Mutations in a nanobody against an Actinoplanes SH3b domain-containing protein

Target, an SH3b domain-containing protein from Actinoplanes, possibly a single domain of it: MAAAVFVVPDAALAAGNNSISGTTNTNGTARQGALRHKTDTSAIKVNLQNNISDGLCLEFRNASTGATIGKEVCWYRGETGAHIIANSAGKQDFYIVFWPEDYTTGNRDRDFSGIAYY

Starting nanobody, numbered sequentially along its chain: QVQLQESGGGLVQAGGSLRLSCAASGSTFRIDNMGWYRQAPGKLRELVAAIRFRGKAGYADSVKGRFTISRDNAKNTVYLQMNSLKAEDTAVYYCNANQLPGGREYDYWGQGTQVTVSS

Modelled complex:
């Protein structure tokens, strides 16, 4: 999209519909989401909208090599909002890997949801 | 396929210390989580401590302040330093590792090492 789109509606962001959701393991071990495709070199950001887990940590990993893309980010229990994973990252297939921030045994809800931008 | 080898268990007097080690071999991907579970006779296996690749650790309430987990990523080895041991710490201790290569989730267990705390 050309820069002319910026002048039309500054408040109307064309967010990609990259919903993320999951449930962390009670024993604190990592889980992995579905295969995803990054088709440009833009930033990677996650805006966590609901976090009722024992906190949440996640990272993006190259699907072929397992190498971390950008950095690991974490939210404490009940915390939401945006974190930047990478200011730029190349085209690649990847998985989102996640686990609870607090490893203590939990009998609480471990669900989260949000939007990933990539 | 990852194989886990525990060591360092044994008999110790209450108030004493032991250090457990668990070496992982056969891995071509990093090991995301490593940890220790224990099981006493007639009880369910319970989490003792876990540590992720970047060093964030978690502990069961019953061992906080007495046990310390650490890992050496160059050796794919996890350690459990157990101080101020009590009779209720008597159990078989199992090493656990979790790995996520290529879209798959793998969970590995050692064969266990006995820790016995005498009064």
């Amino acid at each position: 999209m050309a820069a002319a789109v910026f002048v039309v509606p500054d408040a109307a962001l064309a967010a990609g519909n990259n919903s993320i959701s999951g449930t962390t393991n009670t024993n604190g071990t990592a889980r992995q989401g579905a295969l995803r495709h990054k088709t440009d070199t833009s930033a990677i950001k996650v805006n966590l909208q609901n976090n009722i887990s024992d906190g949440l940590c996640l990272e993006f990993r190259n699907a072929s090599t397992g190498a971390t893309i950008g950095k690991e980010v974490c939210w404490y229990r009940g915390e939401t909002g945006a974190h930047i994973i990478a200011n730029s990252a190349g085209k690649q297939d990847f998985y989102i890997v996640f686990w609870p921030e607090d490893y203590t045994t939990g009998n609480r809800d471990r669900d989260f949801s949000g939007i990933a931008y990539y | 396929q990852v194989q886990l080898q525990e060591s360092g268990g044994g008999l110790v007097q209450a108030g004493g210390s032991l250090r457990l080690s668990c070496a992982a071999s056969g891995s071509t991907f990093r090991i995301d989580n490593m940890g220790w579970y224990r099981q006493a006779p007639g009880k369910l296996r319970e989490l003792v401590a876990a540590i992720r690749f970047r060093g964030k650790a978690g502990y069961a309430d019953s061992v906080k302040g007495r046990f310390t987990i650490s890992r050496d990523n160059a050796k794919n080895t996890v350690y459990l330093q157990m101080n101020s041991l009590k009779a209720e710490d008597t159990a078989v201790y199992y090493c656990n590792a979790n790995q996520l290569p290529g879209g798959r989730e793998y969970d590995y267990w050692g064969q266990g090492t006995q820790v016995t705390v005498s009064s």

All structures and binding effects described here come from computation, not measurement.

1. Introducing Lys56 to Val into the binder is predicted to lower its affinity for the target. This CDR2 lysine forms a salt bridge with target Glu101. Valine cannot, but the mutant has no reliable pose to show whether charge or shape is responsible. Lys56 stays.

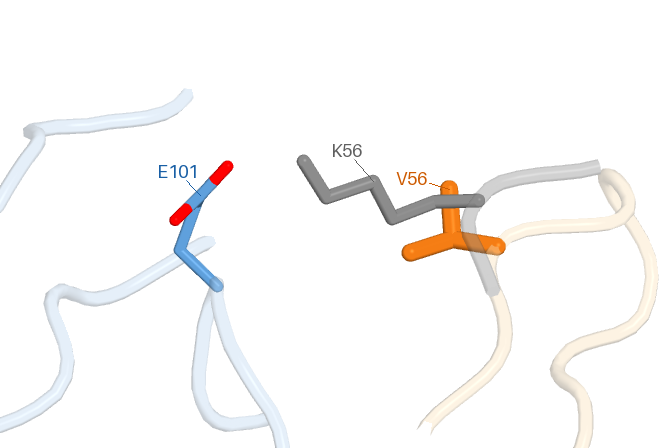
Lys56 to Val beside target Glu101, with the old side chain gray, the new one orange and the target blue. Only one of the repeated predictions is pictured each time, with dashes for its possible hydrogen bonds; the discussion ignores those that don't recur across predictions.

2. One would expect the Asn33 to Asp mutant to bind far more tightly than the running best. Both CDR1 side chains rest against target Thr29 and hydrogen-bond to target Tyr103. Aspartate adds a hydrogen bond to the target backbone at Ala30, and binder Arg52 gains one at Gly28. A firmer hold on this loop probably explains the gain, and the mutant becomes the running best.

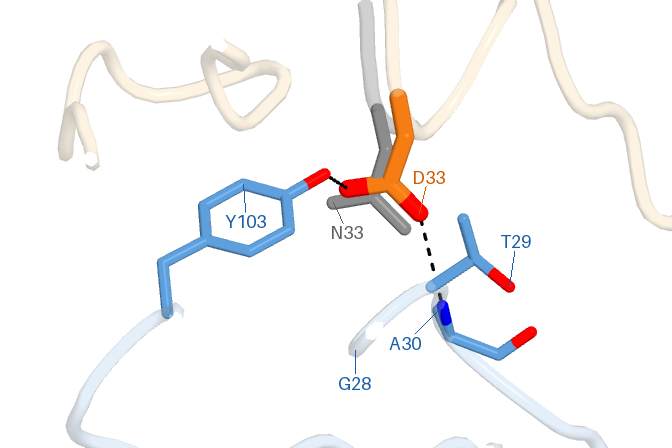
Asn33 to Asp with target Gly28, Thr29, Ala30 and Tyr103.

3. Introducing Arg52 to Thr will, by prediction, greatly lower binding. The CDR2 arginine lies against target Trp99 and Tyr103 and hydrogen-bonds to the target backbone at Gly28 and Pro100. The mutant cannot be placed with confidence, perhaps because short, branched threonine gives up these contacts without compensation. It is dropped.

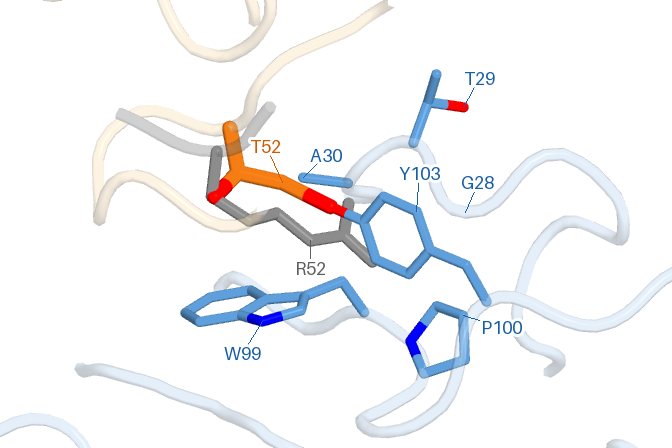
Arg52 to Thr with target Gly28, Trp99, Pro100 and Tyr103.

4. As a result of Gly103 to Arg, predicted affinity is lost. The CDR3 glycine only grazes target Gln32 and Tyr95. Arginine packs against that tyrosine, and the backbone of binder Gly102 gains a hydrogen bond to target Gln32. These added contacts do not explain the loss. Glycine stays.

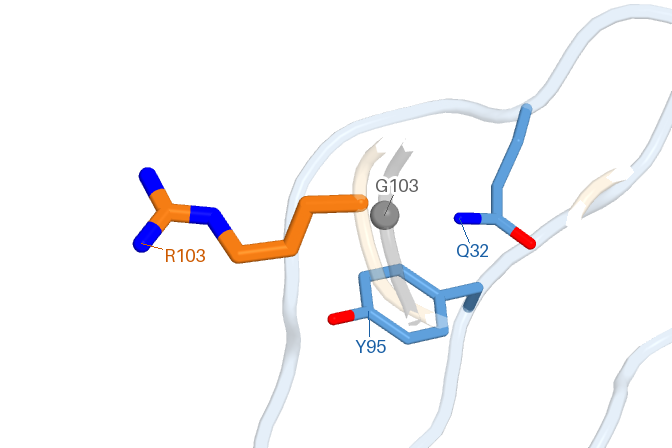
Gly103 to Arg with target Gln32 and Tyr95.

5. Introducing Gly58 to Asn and Gly103 to Tyr into the binder is predicted to lower its affinity sharply. Gly58 in CDR2 brushes target Tyr103, while Gly103 sits near target Gln32 and Tyr95. No dependable pose emerges, and neither mutation can be blamed alone. Both are discarded.

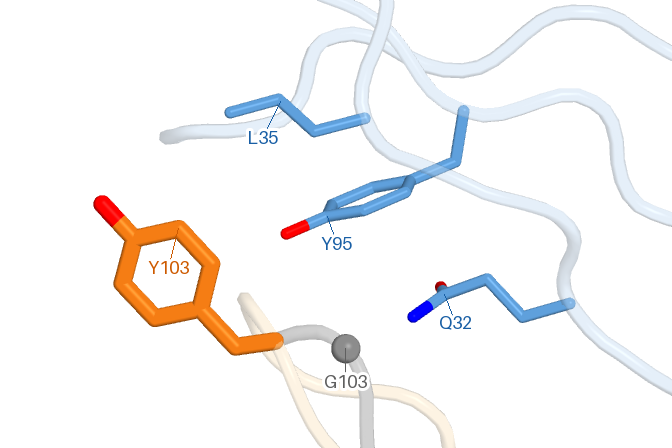
Gly103 to Tyr with target Gln32, Leu35 and Tyr95.

6. One would expect the mutant combining Arg30 to Ile, Arg52 to Asn and Asn98 to Thr to bind far more weakly than the running best. Arg30 in CDR1 forms a salt bridge with target Glu59 and a hydrogen bond to Thr68, which isoleucine's side chain cannot replace. Arg52's contacts and the packing of CDR3 Asn98 against target Thr29 are also at stake. The pose is uncertain, the effects cannot be separated, and nothing is kept.

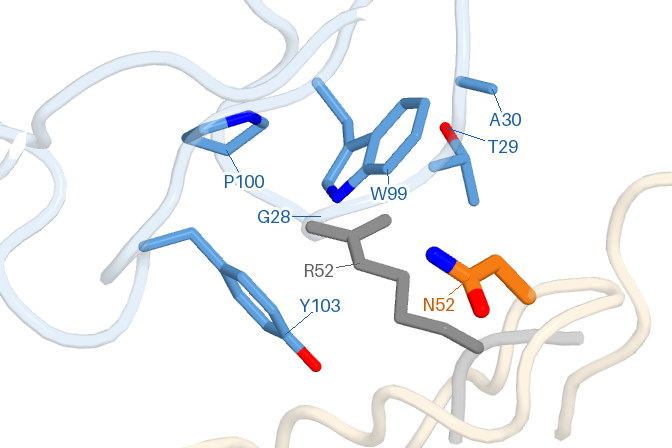
Arg52 to Asn with target Gly28, Trp99, Pro100 and Tyr103.

7. Introducing Arg30 to Tyr, Asp32 to Gln and Arg54 to Ile is expected to lower binding greatly. Binder Arg30 pairs with target Glu59, CDR1 Asp32 with target Arg61, and CDR2 Arg54 with target Glu59 and Glu72. Every replacement is neutral, so lost charge pairing is a plausible cause, though no trustworthy pose confirms it. The running best stands.

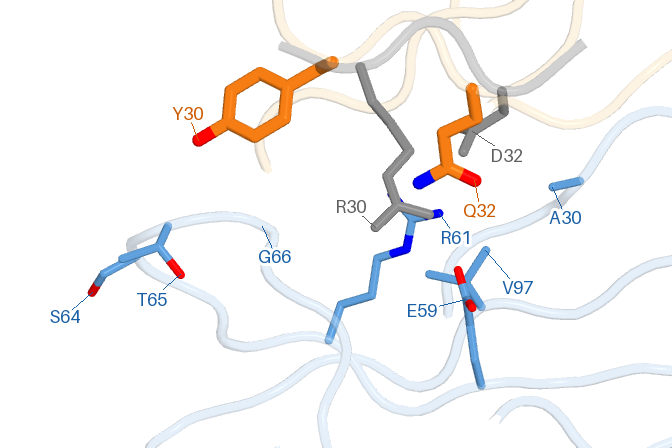
Arg30 to Tyr and Asp32 to Gln with target Glu59, Arg61 and Ser64 through Gly66.

8. As a result of Ile51 to Leu, Arg54 to Gly and Gly58 to Leu, much predicted affinity is lost. Binder Ile51 and Gly58 only skim target Tyr103, whereas Arg54 bridges the target glutamates and hydrogen-bonds to Thr68. Removing that side chain may contribute, but CDR2 changes in several places and the pose is unresolved. The mutant is set aside.

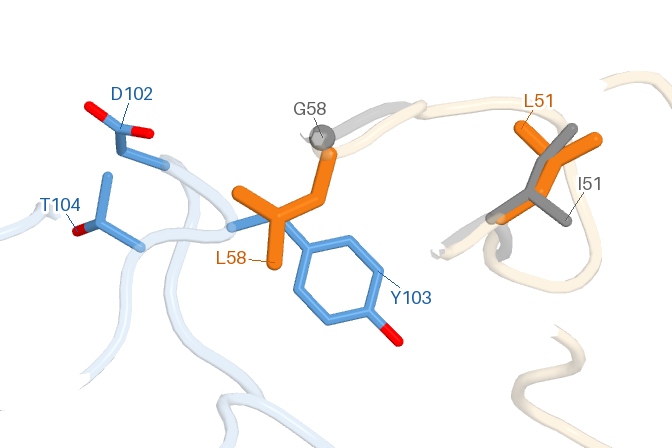
Gly58 to Leu and Ile51 to Leu, laid onto the earlier design's pose, with target Asp102, Tyr103 and Thr104.

9. Introducing Lys56 to Leu and Pro101 to Ile into the binder raises its predicted affinity. Leu56 gives up lysine's salt bridge and hydrogen bond to target Glu101, only brushing that residue and target Tyr103. In CDR3, Ile101 grazes target Gln32, where proline had no steady contact. Target Tyr103 gains packing from binder Asp33 and hydrogen bonds with the backbones of Ile51 and Arg52. A closer fit around this tyrosine may outweigh the lost bridge, though neither mutation is isolated. Both carry forward.

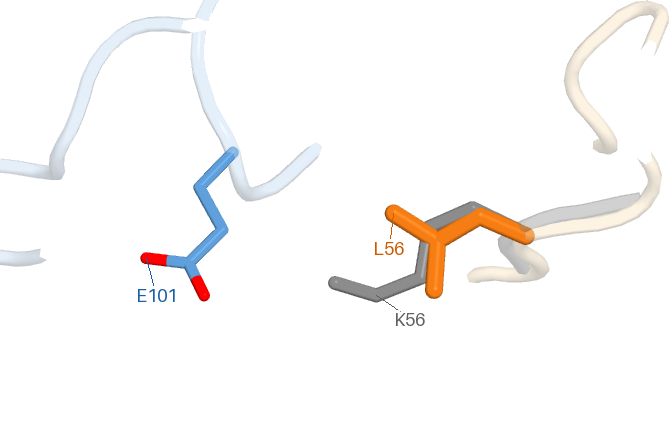
Lys56 to Leu with target Glu101.

10. One would expect the Ala50 to Ser mutant to bind much more weakly than the running best. The methyl group of this CDR2 alanine sits against target Tyr103. Serine gives no convincing pose, possibly because its hydroxyl is costly to bury beside the ring. Alanine stays.

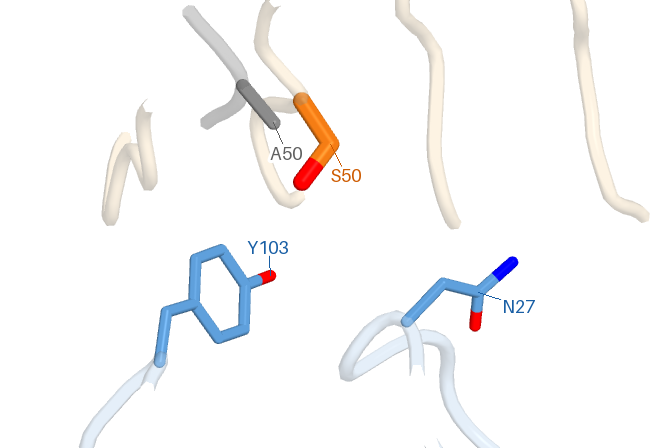
Ala50 to Ser with target Asn27 and Tyr103.

11. Introducing Arg52 to Asn, Arg54 to Tyr and Gly58 to Trp will, as modelled, sharply lower binding. These mutations shorten the side chain lying on target Trp99 and Tyr103, remove the charge facing target Glu59 and Glu72, and add bulk near target Tyr103. Without a reliable pose, their shares of the loss are unknown. The running best is unchanged.

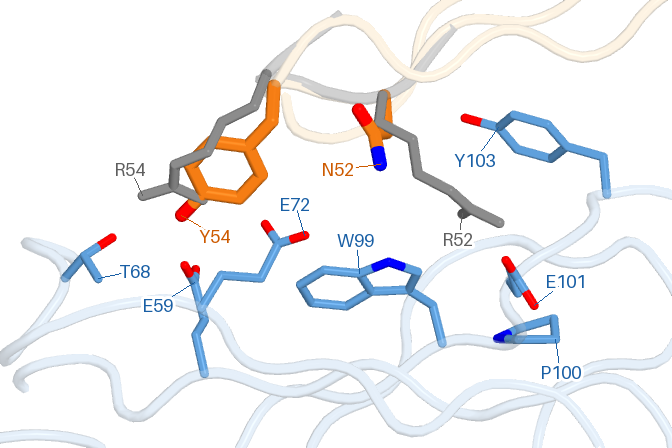
Arg52 to Asn and Arg54 to Tyr, laid onto the earlier design's pose, with target Glu59, Glu72, Trp99 and Tyr103.

12. As a result of Glu105 to Arg, computed affinity falls steeply. This CDR3 glutamate hydrogen-bonds to target Asn25. Arginine replaces an acceptor with a longer, oppositely charged donor, which may not suit the site, although the mutant cannot be positioned reliably. Glutamate stays.

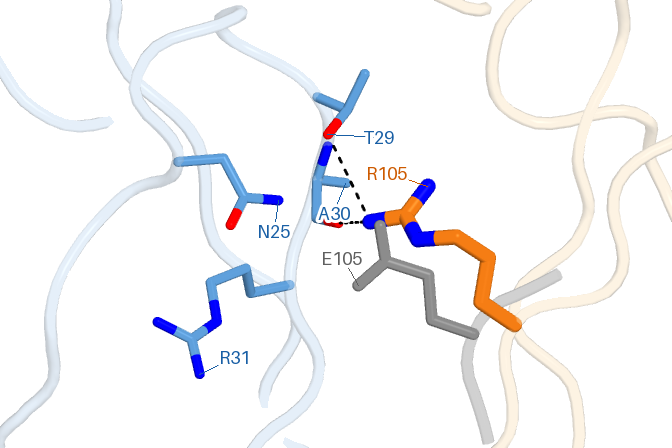
Glu105 to Arg with target Asn25, Thr29, Ala30 and Arg31.

13. Introducing Asp33 to Asn, Arg52 to Asn and Gly58 to Trp into the binder is predicted to raise its affinity, and all three carry forward. The pose shifts. Trp58 packs against target Asn27 and Tyr103. Asn33 and Asn52 keep their hydrogen bonds to the target backbone at Ala30 and Gly28, respectively, but release target Tyr103, and Asn52 also leaves target Trp99 and Pro100. Binder Phe29 gains packing against target Ser64 and Gly66, and Phe53 against target Ala30. Binder Ala50 and Ile51 lose their hold on target Tyr103, and Arg54 its bridge to target Glu59. The new aromatic packing plausibly compensates. Mutant 11 also has Asn52 and Trp58, so their value appears to depend on keeping Arg54, restoring Asn33, or both.

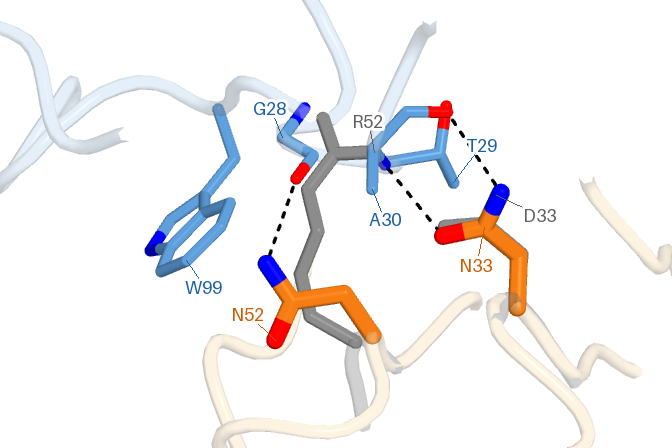
Arg52 to Asn and Asp33 to Asn, with the old binder laid onto the new pose, beside target Gly28, Thr29, Ala30 and Trp99.

14. One would expect the mutant with Leu100 to Phe and Arg104 to Phe to bind more weakly than the running best. In CDR3, Phe100 keeps leucine's packing against target Ala30, Arg31 and Gln32 and its backbone hydrogen bond to Tyr95, and also reaches target Val97. The backbone at binder position 104 still bonds to target Gln32. The contacts leave the decline unexplained, and neither mutation is kept.

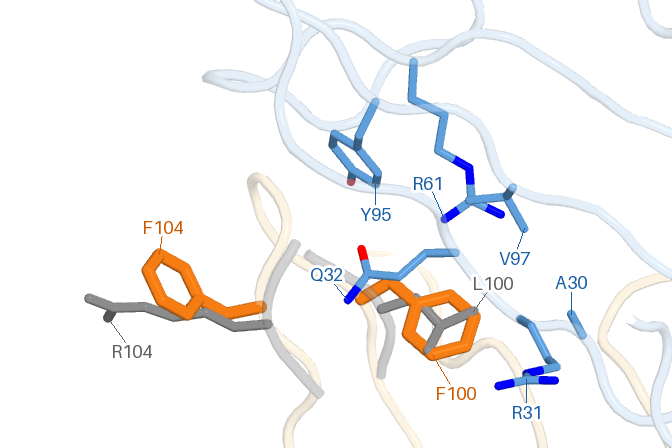
Leu100 to Phe and Arg104 to Phe with target Ala30, Arg31, Gln32, Tyr95 and Val97.

15. Introducing Phe29 to Leu, Phe53 to Tyr and Trp58 to Pro is expected to weaken binding greatly. Phe29 in CDR1 covers target Ser64 through Gly66, Phe53 in CDR2 meets target Ala30, Glu59 and Trp99, and Trp58 spans target Asn27 and Tyr103. Removing two aromatic side chains and adding a hydroxyl to the third may spoil this packing, but no credible pose shows how. The mutant is dropped.

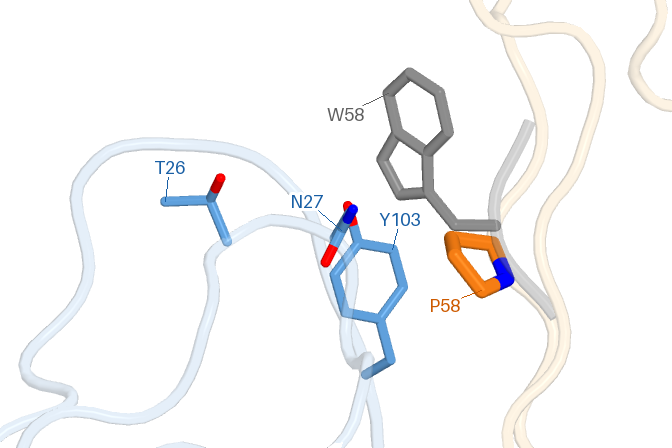
Trp58 to Pro with target Thr26, Asn27 and Tyr103.

16. As a result of Ile101 to Arg, predicted affinity is neither appreciably gained nor lost. Either side chain makes only glancing contact with target Gln32 and Tyr95, which may explain the tolerance. Binder Leu100 gains packing against target Val97 and Gly102 a backbone hydrogen bond to target Gln32, while Phe29 leaves target Ser64. The running best keeps isoleucine.

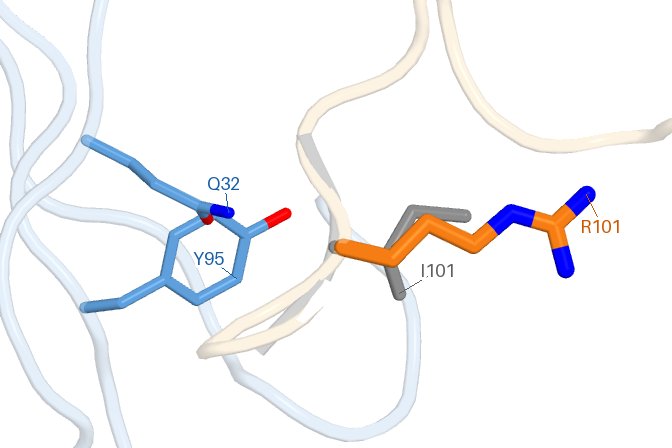
Ile101 to Arg with target Gln32 and Tyr95.

17. Introducing Leu100 to Thr and Ile101 to Pro into the binder greatly lowers its predicted affinity. Threonine offers less nonpolar surface to target Ala30, Arg31 and Gln32, and proline may constrain the neighbouring backbone, which bonds to target Tyr95. With the pose in doubt, both explanations are tentative. Neither mutation is kept.

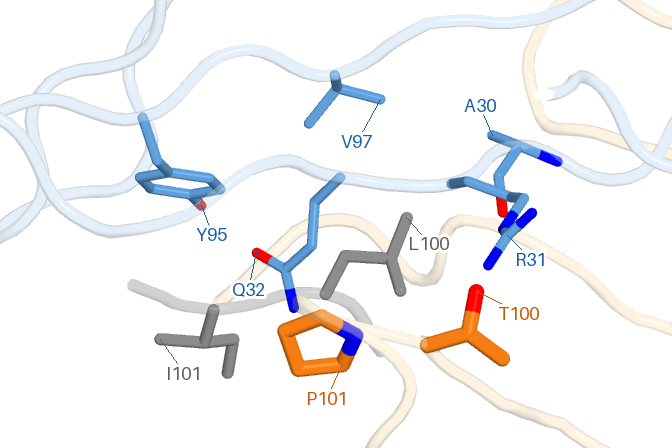
Leu100 to Thr and Ile101 to Pro, laid onto the earlier design's pose, with target Ala30, Arg31, Gln32 and Tyr95.

The best design overall is mutant 13, predicted to bind far better than the start. It carries Arg52 to Asn, Lys56 to Leu, Gly58 to Trp and Pro101 to Ile, with position 33 back at asparagine.

Final sequence: QVQLQESGGGLVQAGGSLRLSCAASGSTFRIDNMGWYRQAPGKLRELVAAINFRGLAWYADSVKGRFTISRDNAKNTVYLQMNSLKAEDTAVYYCNANQLIGGREYDYWGQGTQVTVSS

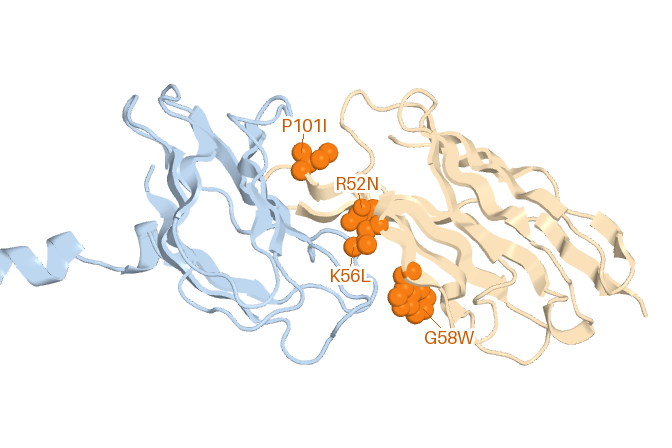
The final complex, with the target pale blue, the binder pale orange and side chains that differ from the start as orange spheres.

The predictions favor a binder that matches the target's charges, with Arg30 facing target Glu59, Asp32 facing Arg61 and Arg54 facing Glu72. They also favor hydrogen-bonding side chains at binder positions 33 and 52, directed at the target backbone at Ala30 and Gly28. In the final pose, asparagine serves at both.

Around these polar contacts, the favored design packs Phe29 against the target's Ser64 to Gly66 loop, Phe53 against target Ala30 and Trp99, Leu56 and Trp58 around target Tyr103, and Leu100 along target Ala30 to Gln32. Binder position 101 accepts isoleucine or arginine.

In the designs where they are tried singly, the predictions disfavor binder Ser50, Thr52, Val56, Arg103 and Arg105. They also disfavor combinations that neutralize the paired charges, strip the aromatic packing or replace Leu100. A mutation's failure in one combination need not rule it out, as Asn52 and Trp58 show.